Designing a small helical binder for flavodoxin

A phenylalanine projects from a helix of the target, a flavodoxin from Bacillota, and the first helix of a 71-residue minibinder gathers around it. The binder's second helix lies across neighbouring nonpolar and polar patches. Every structure here is modelled, and every binding outcome is a prediction rather than a measurement.

Target sequence: MKTVIVYYSYRGTTKKYSESLSKETGADIFEVQALKRKSIFGVALTECPKSLMQKPTKIQSINLDLSGYQKIILAFPLWAGFPAPTFNNIVNILPSGKEVEIIIISGGGITKPENKEKIIALVNKTGSTVVNYKDVLNTNVK

Starting binder: SEDDEEKIEIFKEVYEKNKEEIIKAALERVKGKTDDPDIIQHSIDDKFLTLFFKNRGSVEEEFERRKKARQ

Folding the sequences together gives this model.
Amino acid sequence: MKTVIVYYSYRGTTKKYSESLSKETGADIFEVQALKRKSIFGVALTECPKSLMQKPTKIQSINLDLSGYQKIILAFPLWAGFPAPTFNNIVNILPSGKEVEIIIISGGGITKPENKEKIIALVNKTGSTVVNYKDVLNTNVK
Amino acid sequence: SEDDEEKIEIFKEVYEKNKEEIIKAALERVKGKTDDPDIIQHSIDDKFLTLFFKNRGSVEEEFERRKKARQ
């Protein structure tokens, strides 16, 4: 099964997790980069509202053809109860007919059930299917 | 925007007044679980973002108060 890990990382925790998973599974790995790295104050002011509203943000150009993969693993931090808004950019280009795993890395290690439903629904609307949703406590990242 | 930059400055002031409490809370959560400075900083960020969202209304009110005071 050809698999890719698509991740965004602000402090490097999600990157560390994703690199370890790639090594363990042999999955390809791709980093989504925000157009500009904002301070935590800028993140709070401009990016967290986009996360909450499930809106995209400005990202660097993506040169990745997702259509060649059978499984897509989306690994992202949790901001304002939702994945960082770079998640929404990837969902907007997600091909249909794929298996999707969602991995959320946070200091609290949990996505609230009502938010999880919305996150899964957003992905499923693309015609791909969320087959797993994993909350990861950041202190468990090696 | 200029309004965003001014709101950022208000958030920095709130952070400076509360940073010892925010950092202490984050360190208590990671105590005995990790020594990785990136993970510790991630936990501090998460505590800050949680506090900010609980108090977002107060920051917006302070921004509007300062804006009115300039008139």
């Amino acid at each position: 099964m050809k698999t890719v890990i698509v991740y965004y990382s602000y402090r490097g925790t999600t990157k560390k997790y994703s690199e370890s998973l790639s090594k363990e599974t042999g999955a390809d790995i791709f980093e989504v980069q925000a157009l500009k790295r904002k301070s935590i104050f800028g993140v709070a002011l401009t990016e967290c509202p986009k996360s909450l509203m499930q809106k995209p943000t400005k990202i660097q150009s993506i040169n990745l053809d997702l259509s060649g993969y059978q499984k897509i693993i989306l690994a992202f931090p949790l901001w304002a109860g939702f994945p960082a808004p770079t998640f929404n950019n990837i969902v907007n280009i997600l091909p249909s007919g794929k298996e999707v795993e969602i991995i959320i890395i946070s200091g609290g290690g949990i996505t609230k059930p009502e938010n999880k439903e919305k996150i899964i629904a957003l992905v499923n609307k693309t015609g791909s299917t969320v087959v797993n949703y994993k909350d990861v406590l950041n202190t468990n990242v090696k | 925007s200029e309004d965003d930059e001014e709101k950022i400055e208000i958030f920095k002031e709130v952070y400076e007044k509360n940073k010892e409490e925010i950092i202490k809370a984050a360190l208590e959560r990671v105590k005995g679980k990790t020594d990785d400075p990136d993970i510790i900083q991630h936990s501090i960020d998460d505590k800050f973002l949680t506090l900010f969202f609980k108090n977002r209304g107060s920051v917006e009110e302070e921004f509007e108060r300062r804006k009115k005071a300039r008139q």

Each trial makes two substitutions in the parent, the best binder so far, so their effects cannot be cleanly separated.

Is predicted complex formation favoured or disfavoured by lysine 12 to methionine with glutamine 41 to histidine? Lys12, in the first helix, touches target Phe41; Gln41, in the second, touches target Arg11.

Result: Strongly disfavoured. No reliable bound arrangement emerges, so contacts cannot explain why.

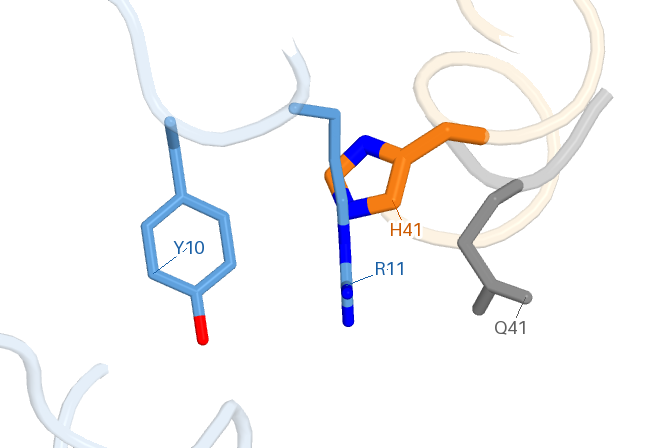
Glutamine 41 (gray) to histidine (orange), overlaid on the parent's pose, with target Tyr10 and Arg11 in blue. These views use one predicted model apiece and draw its polar contacts as dashes; the description keeps to bonds found in a majority of the models.

Is predicted binding diminished by aspartate 4 to glutamine with lysine 33 to leucine? Asp4 rests against target Leu45, and Lys33, in the connecting loop, against target Thr139.

Result: Yes, greatly. The binder cannot be placed with confidence, and the cause is unclear.

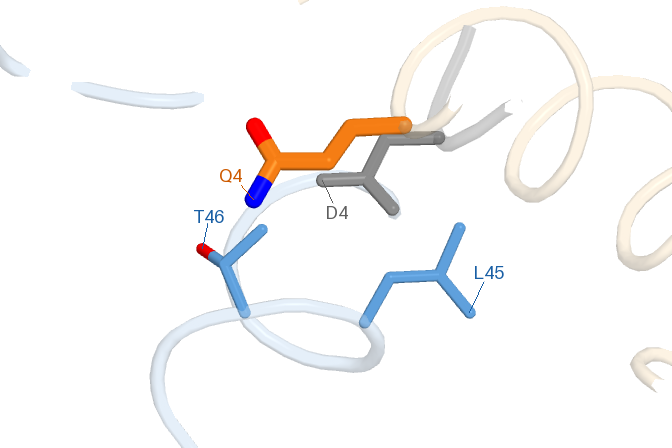
Aspartate 4 to glutamine, with target Leu45 and Thr46.

What is the computed verdict on lysine 12 to leucine with histidine 42 to glutamine? Lys12 meets target Phe41, while His42 hydrogen-bonds to target Thr13 and touches Arg11, Ile105 and Ser106.

Result: Detrimental. Leu12 still meets target Phe41, and Gln42 hydrogen-bonds to target Thr13 and Asn138 but loses the ring's other contacts. An amide may fill this niche less well.

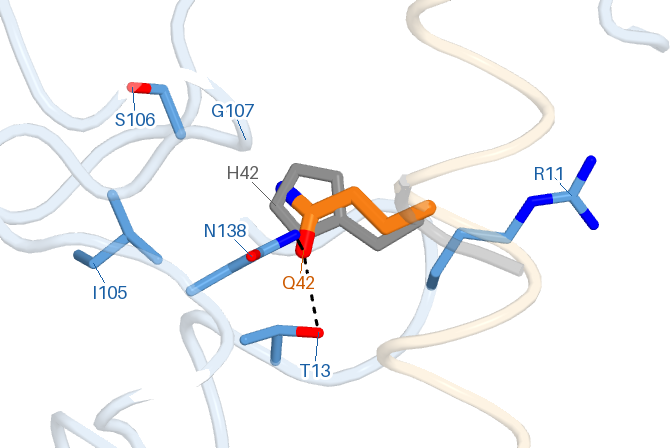
Histidine 42 to glutamine, with target Arg11, Thr13, Ile105 and Asn138.

Arginine 29 to glutamate with leucine 49 to tyrosine: keep or toss? Arg29 grazes target Gly107 and Gly108; Leu49 nestles among target Ile40, Ala44, Cys48 and Trp79.

Result: Toss; predicted binding worsens sharply, leaving no dependable pose. Tyrosine may be too large and polar for that pocket.

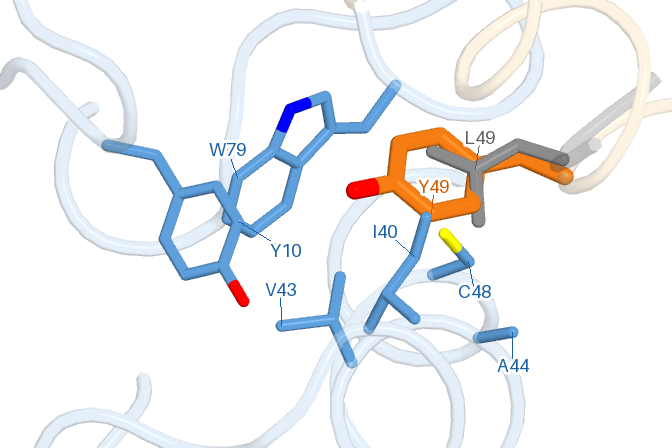
Leucine 49 to tyrosine, with target Ile40, Ala44, Cys48 and Trp79.

With phenylalanine 11 to tyrosine and aspartate 36 to glutamate, does predicted binding match, exceed or fall short of the parent's? Phe11 contacts target Phe41, and the loop's Asp36 forms a salt bridge with target Lys16.

Result: It exceeds it, and both substitutions carry forward. Tyr11 only brushes target Phe41, Glu36 keeps the bridge, and binder Leu49 gains target Val43. A small shift in seating may be responsible.

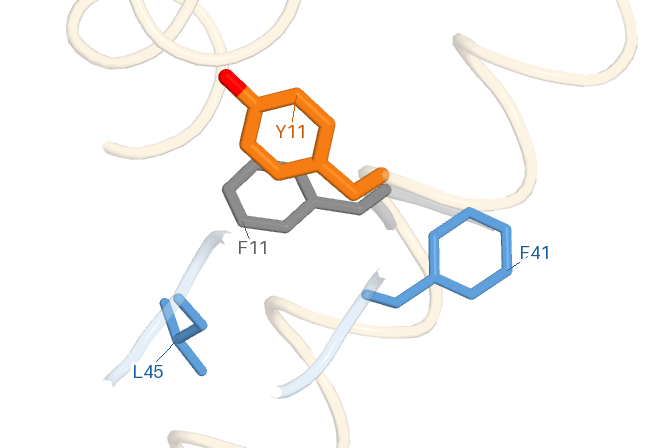
Phenylalanine 11 to tyrosine, with target Phe41 and Leu45.

Is the modelled complex favoured or disfavoured by aspartate 46 to leucine with leucine 49 to histidine? Asp46 hydrogen-bonds to the backbone of target Gly107, and Leu49 fills the pocket beside target Trp79.

Result: Heavily disfavoured, with no settled pose. Leucine's side chain cannot make that bond, and histidine probably suits the oily pocket poorly.

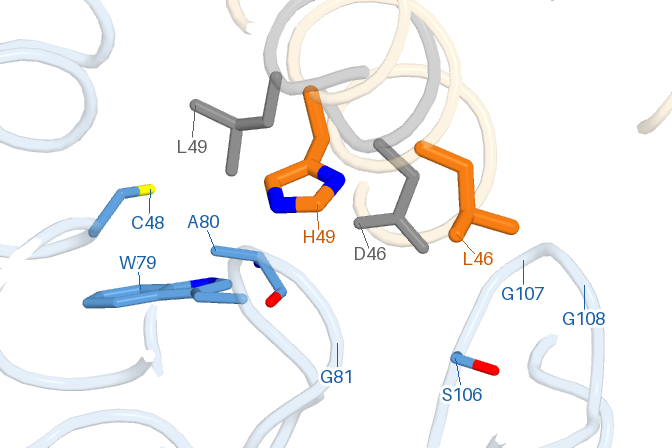
Aspartate 46 to leucine and leucine 49 to histidine, overlaid on the parent's pose near target Trp79 and Gly107.

Is expected binding diminished by aspartate 45 to asparagine with phenylalanine 48 to arginine? Asp45 bridges to target Arg11 and touches Ile40; Phe48 covers target Ile40, Phe41 and Ala44.

Result: Yes, severely, and the placement becomes uncertain. Removing a charge pair while bringing a positive charge onto nonpolar surface is a likely cause.

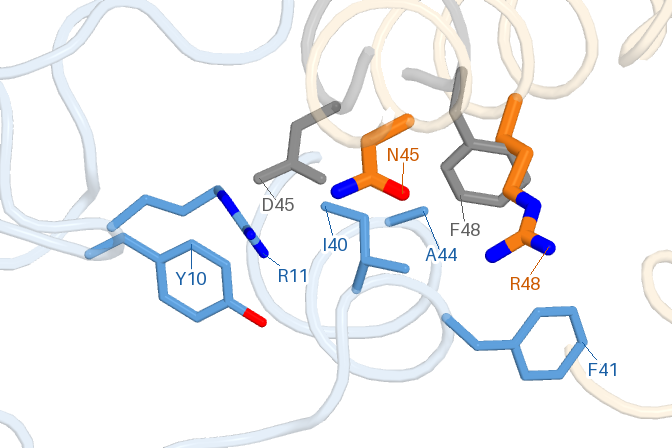
Aspartate 45 to asparagine and phenylalanine 48 to arginine, with target Arg11, Ile40 and Phe41.

What is the predicted verdict on arginine 29 to tyrosine with phenylalanine 52 to valine? In this parent, Arg29 hydrogen-bonds to the backbone of target Gly107, and Phe52 leans on target Ala44.

Result: Highly detrimental, without a trustworthy complex. Tyrosine may forfeit the bond, and valine may be too short to reach.

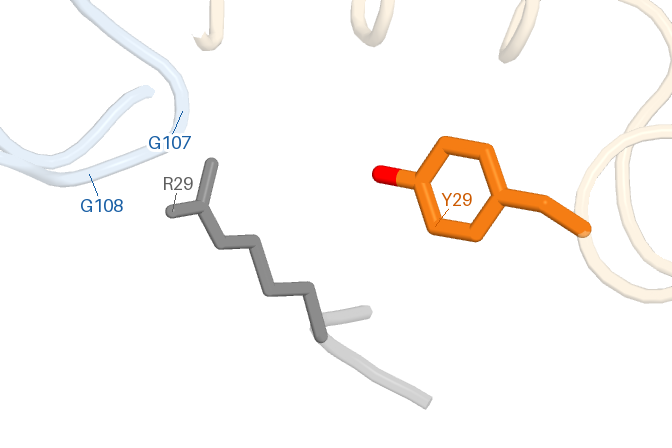
Arginine 29 to tyrosine, overlaid on the parent's pose near target Gly107 and Gly108.

Isoleucine 8 to phenylalanine with tyrosine 15 to tryptophan: keep or toss? Both original residues touch target Phe41, and Ile8 also reaches target Gly42 and Leu45.

Result: Toss; predicted binding worsens. Both new rings meet target Phe41, but Phe8 misses target Leu45, and the bridge to target Lys16 disappears. The added bulk may displace the binder.

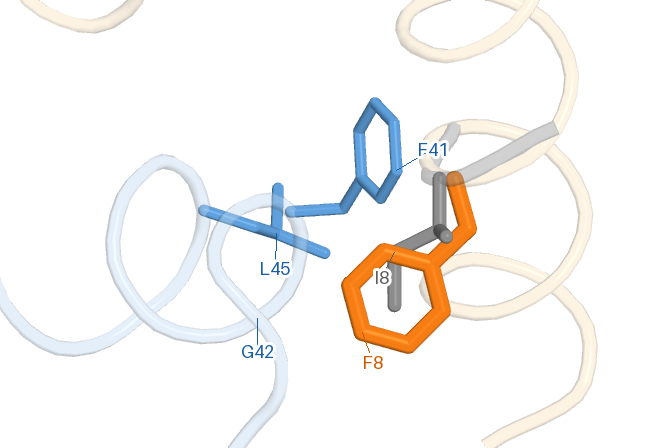
Isoleucine 8 to phenylalanine, with target Phe41, Gly42 and Leu45.

With aspartate 45 to glutamate and phenylalanine 52 to isoleucine, does modelled binding match, exceed or fall short of the parent's? Asp45 contacts target Arg11 and Ile40; Phe52 contacts target Ala44.

Result: It falls far short. Glu45 keeps its salt bridge, but Ile52 scarcely reaches target Ala44, and the bridge to target Lys16 is lost. The longer acid and branched isoleucine may unsettle the second helix.

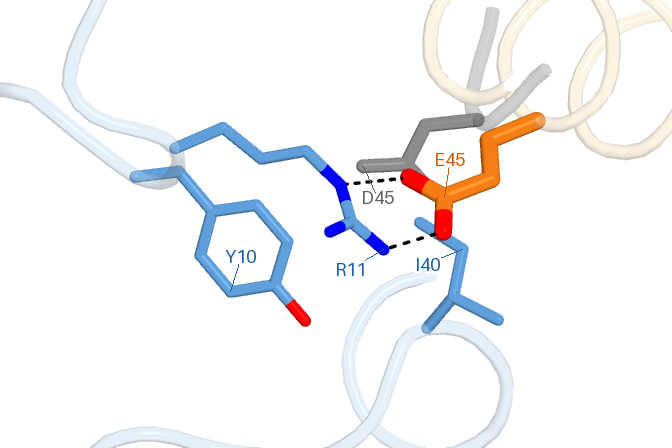
Aspartate 45 to glutamate, with target Tyr10, Arg11 and Ile40.

Is predicted association favoured or disfavoured by isoleucine 39 to leucine with phenylalanine 52 to histidine? At opposite ends of the second helix, Ile39 touches target Asn138 and Thr139, and Phe52 touches target Ala44.

Result: Strongly disfavoured, with no clear docking. Histidine's polarity may be costly against alanine.

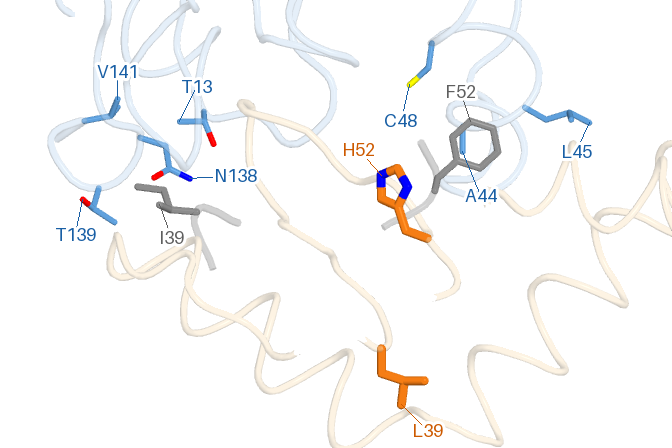
Isoleucine 39 to leucine and phenylalanine 52 to histidine, overlaid on the parent's pose near target Ala44, Asn138 and Thr139.

Is computed binding diminished by isoleucine 8 to glycine with leucine 49 to proline? Ile8 lies against target Phe41, Gly42 and Leu45, while Leu49 occupies the nonpolar pocket.

Result: Yes, drastically, and no credible pose remains. Both replacements tend to destabilise helices and probably sacrifice hydrophobic packing too.

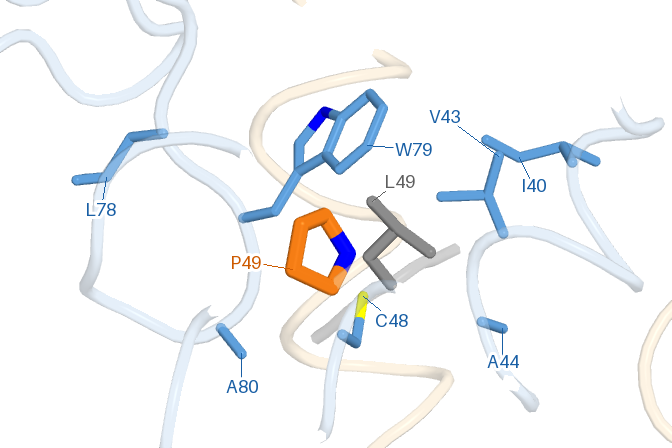
Leucine 49 to proline, overlaid on the parent's pose near target Ile40, Cys48 and Trp79.

What is the modelled verdict on isoleucine 39 to aspartate with phenylalanine 52 to tryptophan? Ile39 sits against target Asn138 and Thr139, Phe52 against target Ala44.

Result: Very detrimental. Trp52 hydrogen-bonds to the backbone of target Ala44 and reaches target Cys48 and Pro49, but Asp39 holds no lasting contact. The bridge to target Lys16 and some of binder His42's packing also go, perhaps outweighing the gains.

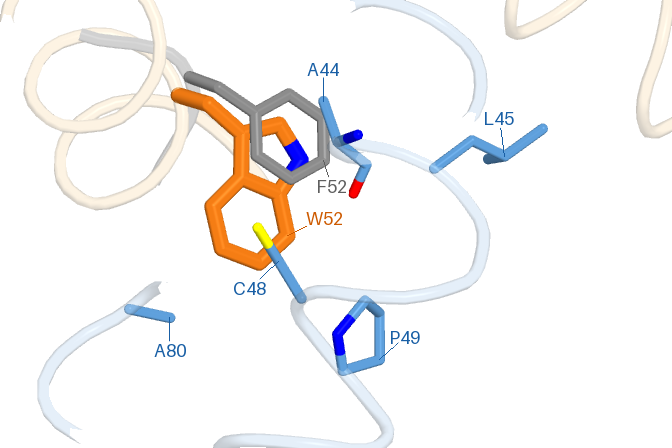
Phenylalanine 52 to tryptophan, with target Ala44, Cys48 and Pro49.

Glutamine 41 to leucine with histidine 42 to aspartate: keep or toss? Both original residues touch target Arg11, and His42 also engages target Thr13 and Ile105.

Result: Toss; predicted binding is far worse and the pose unresolved. A short, charged aspartate probably cannot replace the ring.

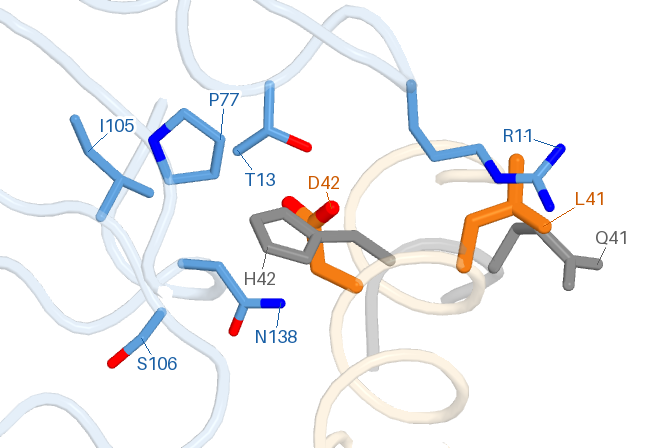
Glutamine 41 to leucine and histidine 42 to aspartate, overlaid on the parent's pose near target Arg11, Thr13 and Ile105.

With serine 43 to threonine and phenylalanine 48 to isoleucine, does expected binding match, exceed or fall short of the parent's? Ser43 hydrogen-bonds to target Asn138; Phe48 spans target Ile40, Phe41 and Ala44.

Result: It exceeds it, and this variant becomes the parent. Thr43 keeps the bond, Ile48 touches only target Ile40, and binder Phe53 loses target Cys48. These contacts do not explain the gain.

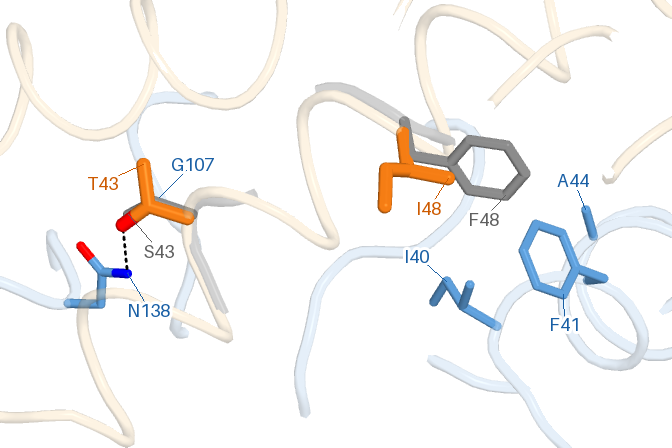
Serine 43 to threonine and phenylalanine 48 to isoleucine, with target Ile40, Phe41 and Asn138.

Is predicted complex formation favoured or disfavoured by glutamate 36 to aspartate with phenylalanine 52 to leucine? Glu36 pairs with target Lys16, and Phe52 now touches target Phe41 and Ala44.

Result: Favoured, and both carry forward. The new residues keep those partners. Binder Phe53 gains target Cys48 and Pro49, and binder Ile39 gains target Val141, though a hydrogen bond to target Asn138 and a contact with Ser106 are lost. The smaller leucine may let its neighbour settle closer.

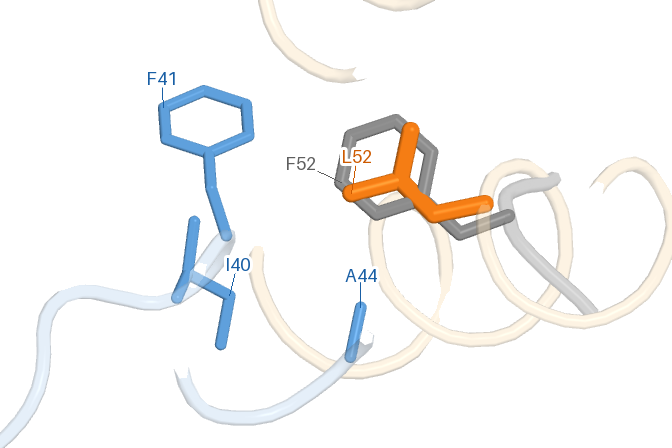
Phenylalanine 52 to leucine, with target Ile40, Phe41 and Ala44.

Is modelled binding diminished by aspartate 46 to histidine with phenylalanine 53 to glutamate? Asp46 bonds to the backbone of target Gly107; Phe53 lies among target Cys48, Pro49, Leu52 and Ala80.

Result: Yes, greatly, with no convincing placement. Burying glutamate in a nonpolar patch is probably costly, and histidine may break the backbone bond.

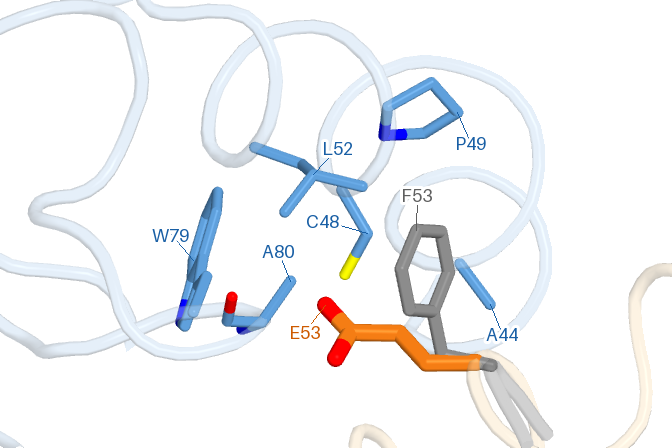
Phenylalanine 53 to glutamate, overlaid on the parent's pose near target Cys48, Pro49, Leu52 and Ala80.

What is the computed verdict on lysine 33 to arginine with aspartate 36 to glycine? In the binder's loop, Lys33 touches target Thr139 and Asp36 pairs with target Lys16.

Result: Strongly detrimental. Neither replacement stays in contact, and binder Ile39 loses target Thr139 and Val141. Losing the charge and loosening the loop may release this edge.

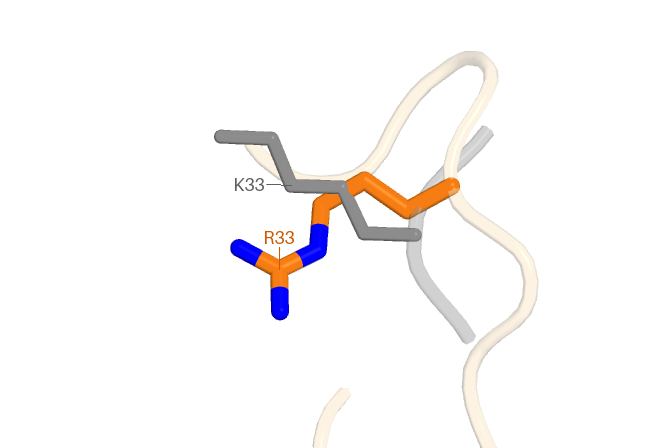
Lysine 33 to arginine, with the parent overlaid on the variant's pose.

The best design combines phenylalanine 11 to tyrosine, serine 43 to threonine, phenylalanine 48 to isoleucine and phenylalanine 52 to leucine, with position 36 back at aspartate. Its interface is confidently modelled, and its predicted binding is far better than the starting binder's.

Final binder: SEDDEEKIEIYKEVYEKNKEEIIKAALERVKGKTDDPDIIQHTIDDKILTLLFKNRGSVEEEFERRKKARQ

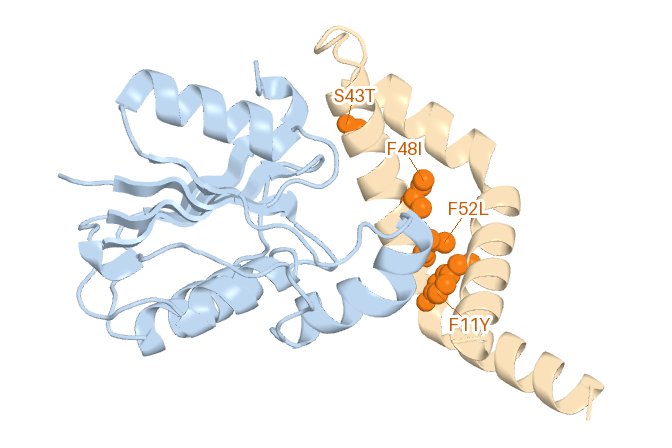
The final complex, with the target pale blue, the binder pale orange and side chains that differ from the start as orange spheres.

The predictions favour a well-fitted nonpolar centre. Binder Ile8, Tyr11 and Tyr15 surround target Phe41, binder Leu49 fills the pocket beside target Trp79, and binder Phe53 covers target Cys48 and Pro49. The best design has medium-sized aliphatic residues at binder positions 48 and 52, isoleucine and leucine respectively.

Around that centre, they favour matched polar partners: acids at binder positions 36 and 45 for target Lys16 and Arg11, and hydrogen bonds from binder His42, Thr43 and Asp46 to target Thr13, Asn138 and the Gly107 backbone. Although paired substitutions leave individual blame uncertain, the predictions argue against charged or strongly polar side chains at binder positions 48, 49, 52 and 53, extra bulk at 8 and 15, glycine or proline in the contacting helices, and removing either salt bridge.